Researcher: The target is a DUF551 domain-containing protein from Alphaproteobacteria: MDRYPIATAPKDGLAIIVSHPDVGAFVMCWNPTATNHLFAPGQTGMWEAPDRSMTWKEGEDGPTEWSHLPA

The starting antibody Fv, numbered sequentially along each chain, is: VH: QVQLVQSGAEVKKPGSSVKVSCKASGYTFSSRPISWVRQAPGQGLEWMGRIDPGDGTTNYAQKFQGRVTITADKSTSTAYMELSSLRSEDTAVYYCAREFSIFDRWGLLIYWGQGTTVTVSS VL: QSVLTQPPSASGTPGQRVTISCSGSSSNIGGNYVNWYQQLPGTAPKLLIYDNRNRPRGVPDRFSGSKSGTSASLAISGLQSEDEADYYCAAVDDSLDTWVFGGGIKLTVL

Co-folded model of the target and the binder:
């Protein structure tokens, strides 16, 4: 599976696999209005699971790579 | 890549104190808390406390309240743990660990220092 | 006295499946996710499993975690000699407002 730098990830709502080497990979999409007042106060826009159960902020400890979902 | 490098081994007498350093690199030091965890010989892990270097907020396990002081120096990217009134039971390896923030919960203890052996003997 | 209870030791032979248990309470395992750490002799602990069952990159899929009620389990299938280590469960405890750990289990591979 090819992995790409997170900076090139589509932020159009497409579900992709996002990953960090120390925690692994998750299916997420970019939600430009998602917030997390506990761990990213004042930040808007995050990676979000399709069921909206969890978010993953950009930057420190954020995903570093992405890949396409398998067909 | 995140690295935590701790100060060297210490031999201390009962009643004295010890200050262990933990120098962080590979990330923005003020962005994540550092925890301190100890391990007595042949024993399990024991969480001592944490510091958020961004605002200086500390949390200490009740067992160590009054004896432990955790500090951070942003200019040198170094956290410190000082344990006072040492007893032989404080003989242990002391680790610093940086929290990894993911999702909506407590940070994971992923990045660990190499450990600092503190021996308390008379 | 560790807050989470683990058996002190376990053993297996190469190729076996072993299961390591961890018991807690409603204030820790019952309400929070469980992490597992592997510690090789003379080294710092290494995160093996987080959020009950997730593996960081590089952890083989023969390591699996599960949680039921106030108990958690780590299973190691296809046991290898390199798996000889100490294993710790960990969780946040809501009443203590701390991380709590098991006492550790020494796994011997015969």
């Amino acid at each position: 599976m090819d992995r790409y730098p997170i900076a090139t990830a589509p932020k159009d709502g497409l579900a992709i696999i996002v990953s960090h080497p120390d925690v692994g990979a998750f299916v997420m999409c970019w939600n430009p209005t998602a917030t997390n007042h506990l761990f990213a106060p004042g930040q808007t826009g995050m990676w979000e699971a399709p069921d909206r159960s969890m978010t993953w902020k950009e930057g420190e400890d954020g995903p570093t790579e992405w890949s396409h979902l398998p067909a | 890549q995140v690295q935590l490098v701790q100060s060297g081994a210490e031999v201390k007498k009962p009643g004295s104190s010890v200050k262990v350093s933990c120098k962080a690199s590979g990330y923005t030091f003020s962005s994540r808390p550092i925890s301190w965890v100890r391990q007595a010989p042949g024993q399990g892990l024991e969480w001592m406390g944490r510091i958020d270097p961004g605002d200086g907020t500390t949390n200490y396990a009740q067992k160590f309240q009054g004896r432990v002081t955790i500090t951070a120096d942003k200019s040198t990217s170094t956290a410190y743990m000082e344990l006072s009134s040492l007893r032989s039971e404080d003989t242990a390896v002391y680790y610093c660990a940086r929290e990894f923030s993911i999702f909506d919960r407590w940070g994971l203890l992923i990045y660990w220092g190499q450990g600092t052996t503190v021996t308390v003997s008379s | 006295q560790s807050v989470l209870t683990q058996p002190p030791s376990a053993s297996g032979t190469p190729g076996q499946r072993v299961t390591i248990s961890c018991s807690g309470s409603s204030s820790n395992i019952g309400g929070n996710y469980v992490n597992w750490y592997q510690q090789l002799p003379g080294t710092a602990p290494k995160l093996l499993i987080y959020d009950n069952r997730n593996r960081p990159r590089g952890v083989p899929d023969r390591f699996s975690g599960s949680k039921s009620g106030t108990s958690a389990s780590l299973a190691i299938s296809g046991l290898q000699s390199e798996d000889e280590a100490d294993y710790y469960c960990a969780a946040v405890d809501d009443s203590l407002d701390t991380w709590v750990f098991g006492g550790g289990i020494k796994l011997t591979v015969l």

Modeller: All structures and effects here are a model's predictions, unverified by measurement.

Researcher: What does heavy-chain Ile102Pro do?

Modeller: It is predicted to be deleterious, so the start remains the incumbent. This CDR-H3 isoleucine rests against target Val23 and Trp56, whereas the proline candidate cannot be placed reliably. Proline may sacrifice hydrophobic contact and constrain the loop.

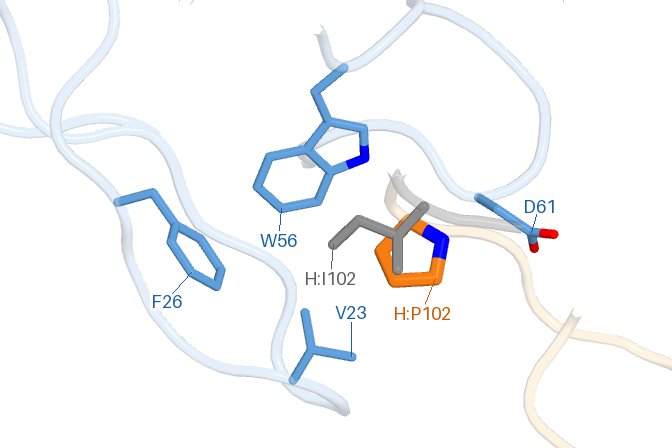
Heavy-chain Ile102Pro, with the old side chain gray, the new one orange, and target Val23, Phe26, Trp56 and Asp61 blue. The close-ups each come from a single predicted structure, whose polar contacts are dashed; some don't hold up in repeat predictions, and the text doesn't count them.

Researcher: And heavy-chain Ser31Asp, in CDR-H1?

Modeller: It is predicted to be neutral and is not kept. Serine only grazes target Glu60. Aspartate puts a like charge beside it, and the backbone of heavy-chain Thr28 loses its hydrogen bond to that glutamate, apparently at little cost.

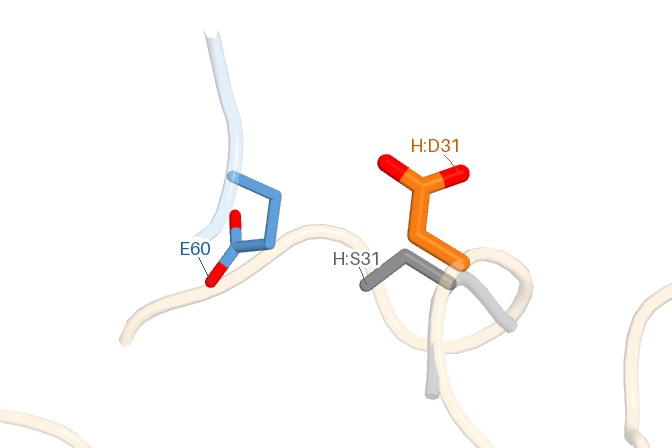
Heavy-chain Ser31Asp beside target Glu60.

Researcher: What about heavy-chain Thr28Lys?

Modeller: Predicted binding is about the same, and threonine stays. Its backbone hydrogen bond to target Glu60 gives way to a glancing contact, with no salt bridge despite the opposite charges.

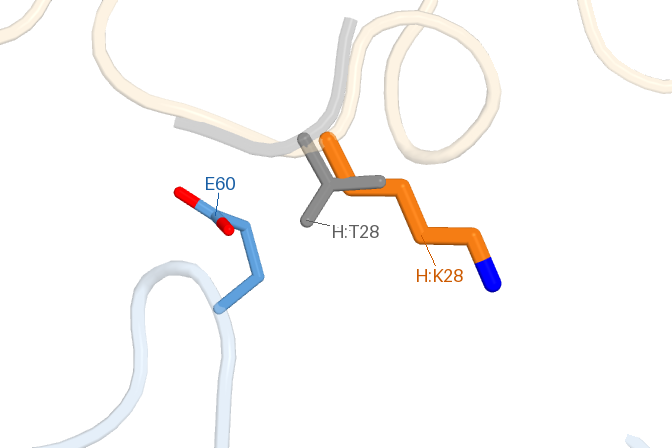
Heavy-chain Thr28Lys with target Glu60.

Researcher: How does heavy-chain Ser101Glu fare?

Modeller: It is predicted to boost binding and becomes the incumbent. This CDR-H3 position keeps its backbone hydrogen bond to target Asp61 and adds packing and a salt bridge with target Lys57. Elsewhere, heavy-chain Ser31 and Asp104 settle against target Glu60 and Asn36 respectively, while heavy-chain Arg32 loses a hydrogen bond to the Glu60 backbone. The longer side chain's reach may help, so charge need not be the explanation.

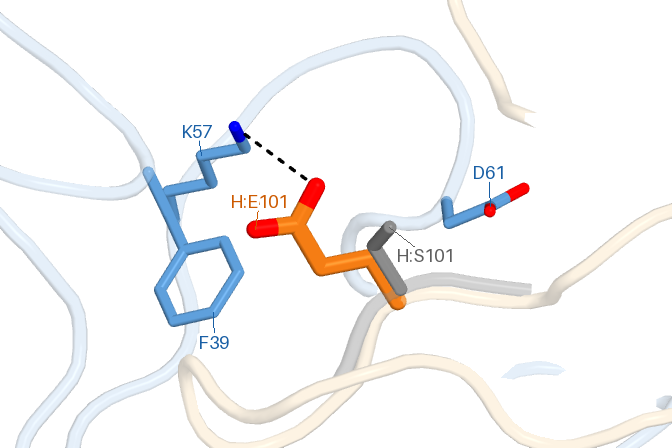
Heavy-chain Ser101Glu among target Phe39, Lys57 and Asp61.

Researcher: Next door, what happens with heavy-chain Phe100Leu?

Modeller: That candidate is far less likely to bind, by the model, and is dropped. Phenylalanine lies against target His20, Val23 and Asp61, and leucine yields no dependable arrangement. Hydrophobicity alone seems insufficient where a broad, flat ring fits.

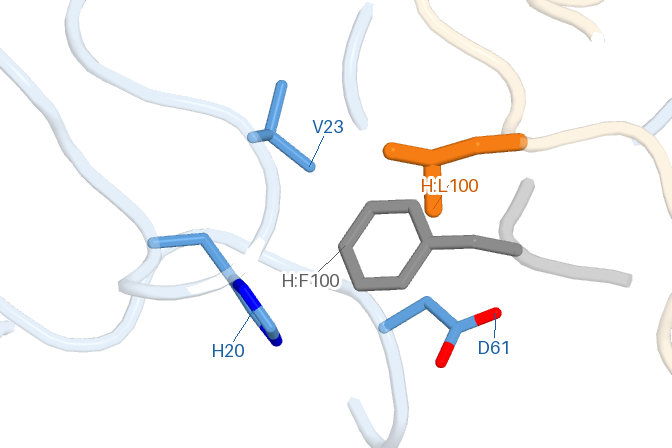
Heavy-chain Phe100Leu with target His20, Val23 and Asp61.

Researcher: And heavy-chain Asp104Ser, further along that loop?

Modeller: It is level with the incumbent by the score, so aspartate remains. Aspartate touches target Asn36 and Phe39 and hydrogen-bonds to Thr55. Serine retains only the Phe39 contact, suggesting that the others are dispensable.

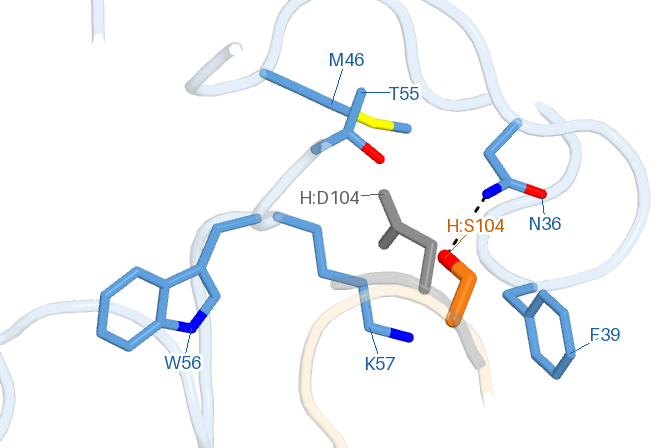
Heavy-chain Asp104Ser near target Asn36, Phe39 and Thr55.

Researcher: What does heavy-chain Phe103Tyr do?

Modeller: It is predicted to diminish binding sharply and is set aside. Phenylalanine nestles among target Phe26, Met28, Met54 and Trp56, with a backbone-to-backbone hydrogen bond to Thr55. The tyrosine complex is uncertain, but this hydrophobic pocket probably lacks room or a partner for a hydroxyl.

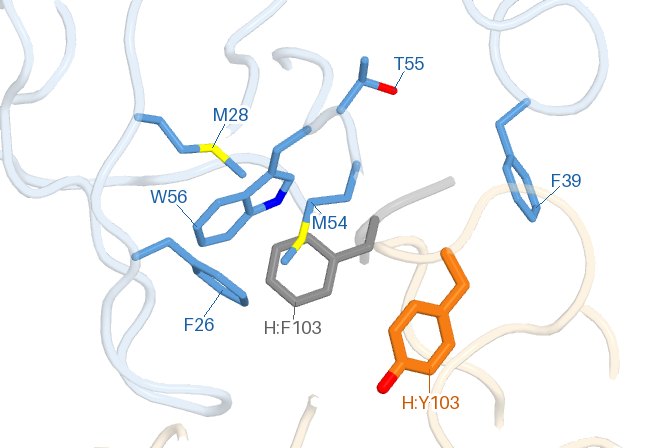
Heavy-chain Phe103Tyr amid target Phe26, Met28, Met54, Thr55 and Trp56.

Researcher: What about heavy-chain Ile102Pro again, now alongside Glu101?

Modeller: It is predicted to bind far worse than the incumbent, so isoleucine stays. Packing against target Val23 and Trp56 again gives way to an unreliable placement. Proline seems unsuitable with either neighbour.

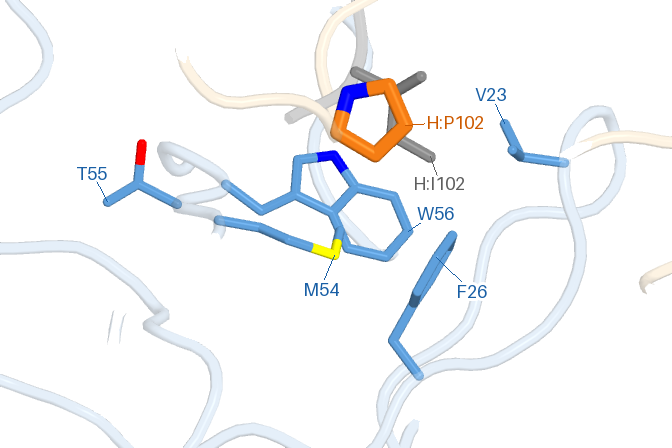
Heavy-chain Ile102Pro with target Val23, Phe26, Met54 and Trp56.

Researcher: How about the pair heavy-chain Ile110Asn/light-chain Arg57Leu?

Modeller: Together they are predicted to be strongly deleterious, and neither is kept. The CDR-H3 isoleucine brushes target Asp22 and Val23, while the CDR-L2 arginine leans on target Pro21, near the like charge of Arg3. The candidate has no trustworthy bound structure, and the loss cannot be assigned to either replacement alone.

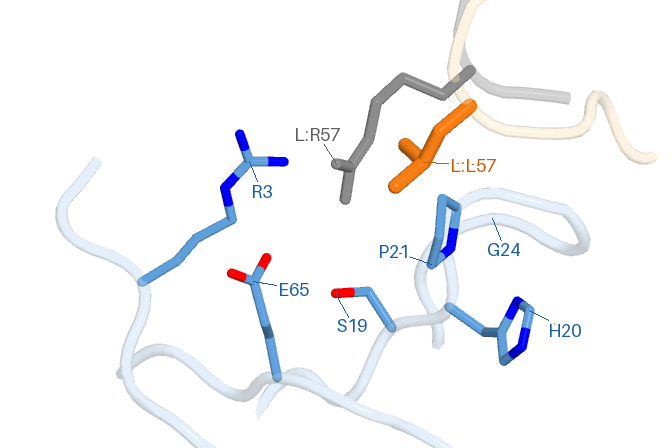
Light-chain Arg57Leu near target Arg3, Ser19, Pro21 and Glu65.

Researcher: And heavy-chain Tyr111Gln?

Modeller: It is far inferior by the score and is discarded. This CDR-H3 tyrosine both packs against target Asp22 and hydrogen-bonds to it. With glutamine, the model settles on no clear binding mode. An amide can form hydrogen bonds too, so the ring's shape or reach may matter.

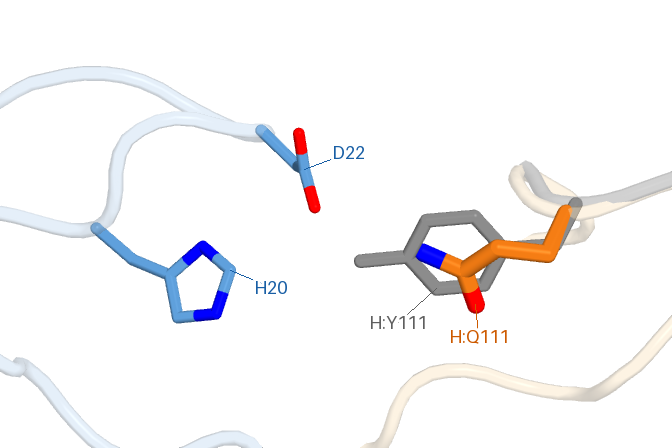
Heavy-chain Tyr111Gln, overlaid on the earlier design's pose, with target His20 and Asp22.

Researcher: What does light-chain Tyr50Phe do in the framework?

Modeller: It is predicted to be beneficial and joins heavy-chain Glu101 in the incumbent. Both rings contact target Val23 and Phe26, but tyrosine's hydrogen bond to the Val23 backbone disappears. Perhaps that bond does not repay the cost of stripping water from a hydroxyl on this nonpolar patch.

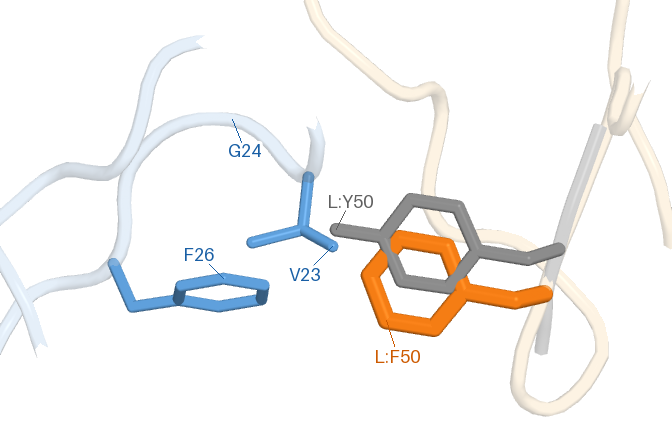
Light-chain Tyr50Phe beside target Val23, Gly24 and Phe26.

Researcher: What comes of heavy-chain Arg32His/light-chain Trp99Val?

Modeller: This candidate is predicted to bind far better, and both replacements carry forward. In CDR-H1, arginine packs and forms a salt bridge with target Asp61, but lies near the positive Lys57. Histidine instead hydrogen-bonds to target Glu60 and Asp61, plausibly easing repulsion. Heavy-chain Glu101 also comes up against Asp61, despite their like charges. Light-chain position 99, in CDR-L3, has no persistent target contact with either residue, though it could act indirectly. Neither replacement can take sole credit.

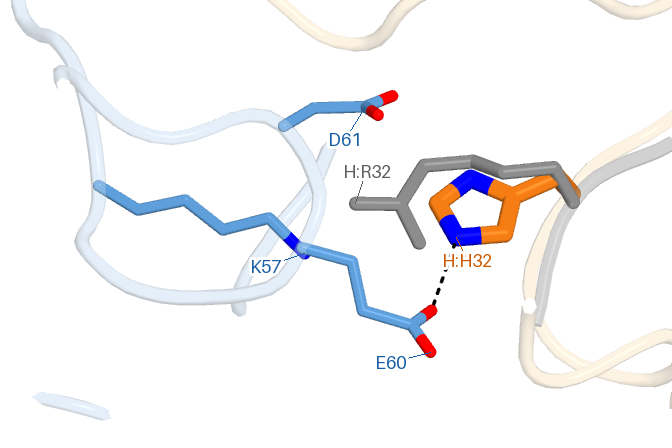
Heavy-chain Arg32His with target Lys57, Glu60 and Asp61.

Researcher: And heavy-chain Phe100Asn/light-chain Pro56Asn?

Modeller: By the model, it is much less likely to bind, so the incumbent stands. The phenylalanine covers target His20, Val23 and Asp61, and the CDR-L2 proline meets target Asp22 and Val23. No convincing complex emerges with the asparagines. Polar amides probably suit the area around Val23 poorly, though their separate effects are unknown.

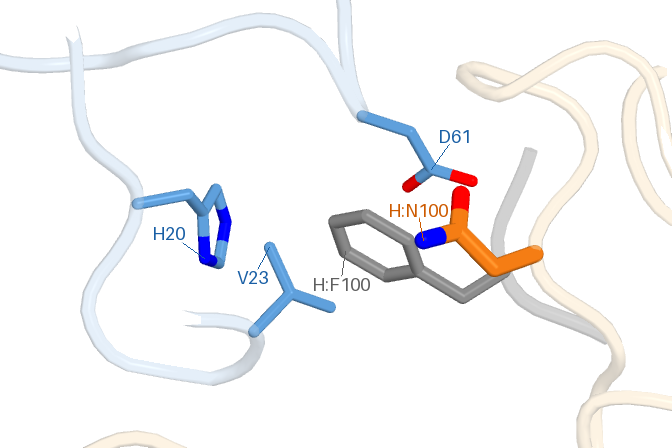
Heavy-chain Phe100Asn, superimposed on the earlier design's pose, with target His20, Val23 and Asp61.

Researcher: How does heavy-chain Tyr111Asn compare?

Modeller: It is predicted to diminish binding greatly, and tyrosine is retained. Asparagine scarcely reaches target Asp22, losing both the packing and the hydrogen bond. Heavy-chain Phe103 also loses a backbone hydrogen bond to target Asn36, while heavy-chain Asp104 gains contact with target Phe39. As with glutamine, an amide seems unable to stand in for the longer aromatic side chain.

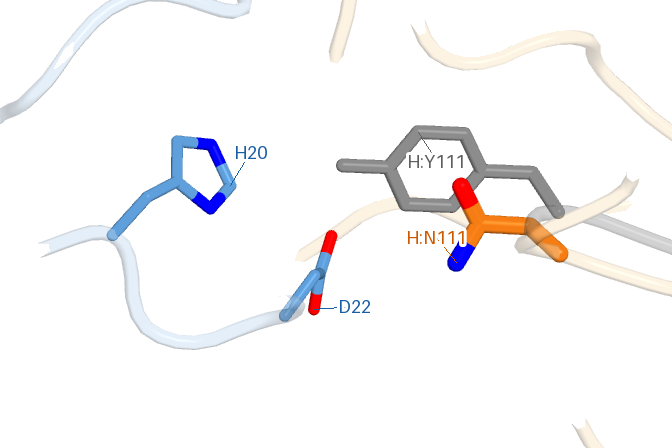
Heavy-chain Tyr111Asn beside target His20 and Asp22.

Researcher: What about reversing a charge with heavy-chain Glu101Arg?

Modeller: That is predicted to be neutral, and glutamate stays. Arginine keeps the contact with target Phe39 and the backbone hydrogen bond to Asp61. It gives up packing against target Lys57 and Asp61 and the Lys57 salt bridge, but removes the like charge beside Asp61. Heavy-chain His32 gains packing there, while heavy-chain Asp104 loses hydrogen bonds to target Asn36 and Thr55, and light-chain Pro56 stops packing against target Val23. These changes may offset one another, or length may matter more than charge.

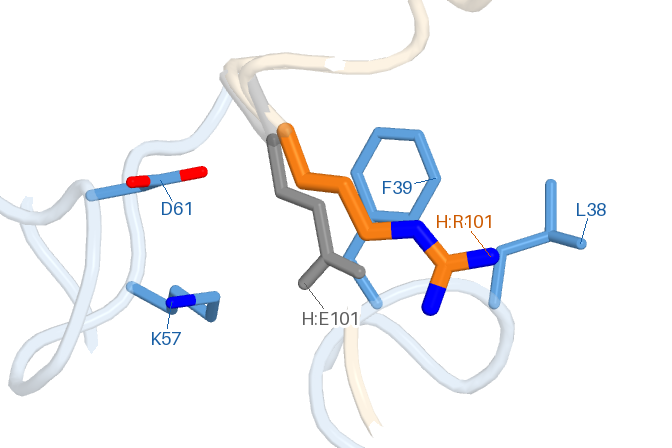
Heavy-chain Glu101Arg among target Leu38, Phe39, Lys57 and Asp61.

Researcher: Which design is best overall?

Modeller: The one carrying heavy-chain Arg32His/Ser101Glu and light-chain Tyr50Phe/Trp99Val, which has a confidently modelled interface and is predicted to bind far better than the start: VH: QVQLVQSGAEVKKPGSSVKVSCKASGYTFSSHPISWVRQAPGQGLEWMGRIDPGDGTTNYAQKFQGRVTITADKSTSTAYMELSSLRSEDTAVYYCAREFEIFDRWGLLIYWGQGTTVTVSS VL: QSVLTQPPSASGTPGQRVTISCSGSSSNIGGNYVNWYQQLPGTAPKLLIFDNRNRPRGVPDRFSGSKSGTSASLAISGLQSEDEADYYCAAVDDSLDTVVFGGGIKLTVL

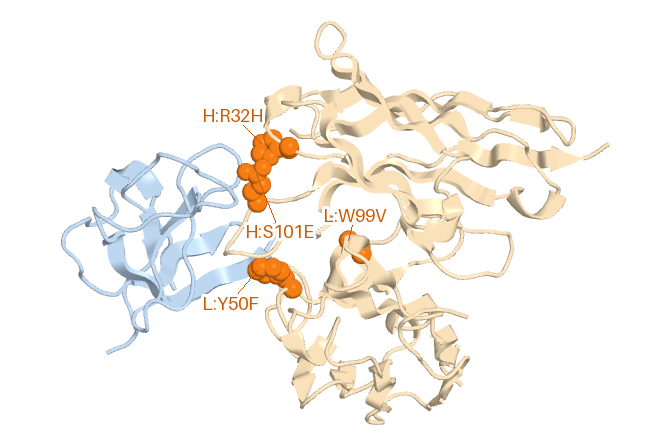
The whole final complex, with the target pale blue, the binder pale orange, and side chains that differ from the start as orange spheres.

Researcher: So what does this target want from a binder?

Modeller: The predictions favor a hydrophobic heavy-chain core, with Phe100 against target His20 and Val23, Ile102 against target Val23 and Trp56, and Phe103 in the pocket of target Phe26, Met28, Met54 and Trp56. They also favor heavy-chain Tyr111 at target Asp22, and a ring without a hydroxyl at light-chain position 50.

Near target Lys57, Glu60 and Asp61, they prefer a hydrogen-bonding histidine at heavy-chain 32, seen only together with light-chain Val99, and a long side chain of either charge at heavy-chain 101. Heavy-chain positions 28, 31 and 104 appear more tolerant.

In the heavy chain, the predictions argue against proline at 102, a hydroxyl on the ring at 103, and giving up the aromatic at 100 or 111. Heavy-chain Ile110 and light-chain Pro56 and Arg57 are prudent to keep, though that evidence comes only from paired replacements.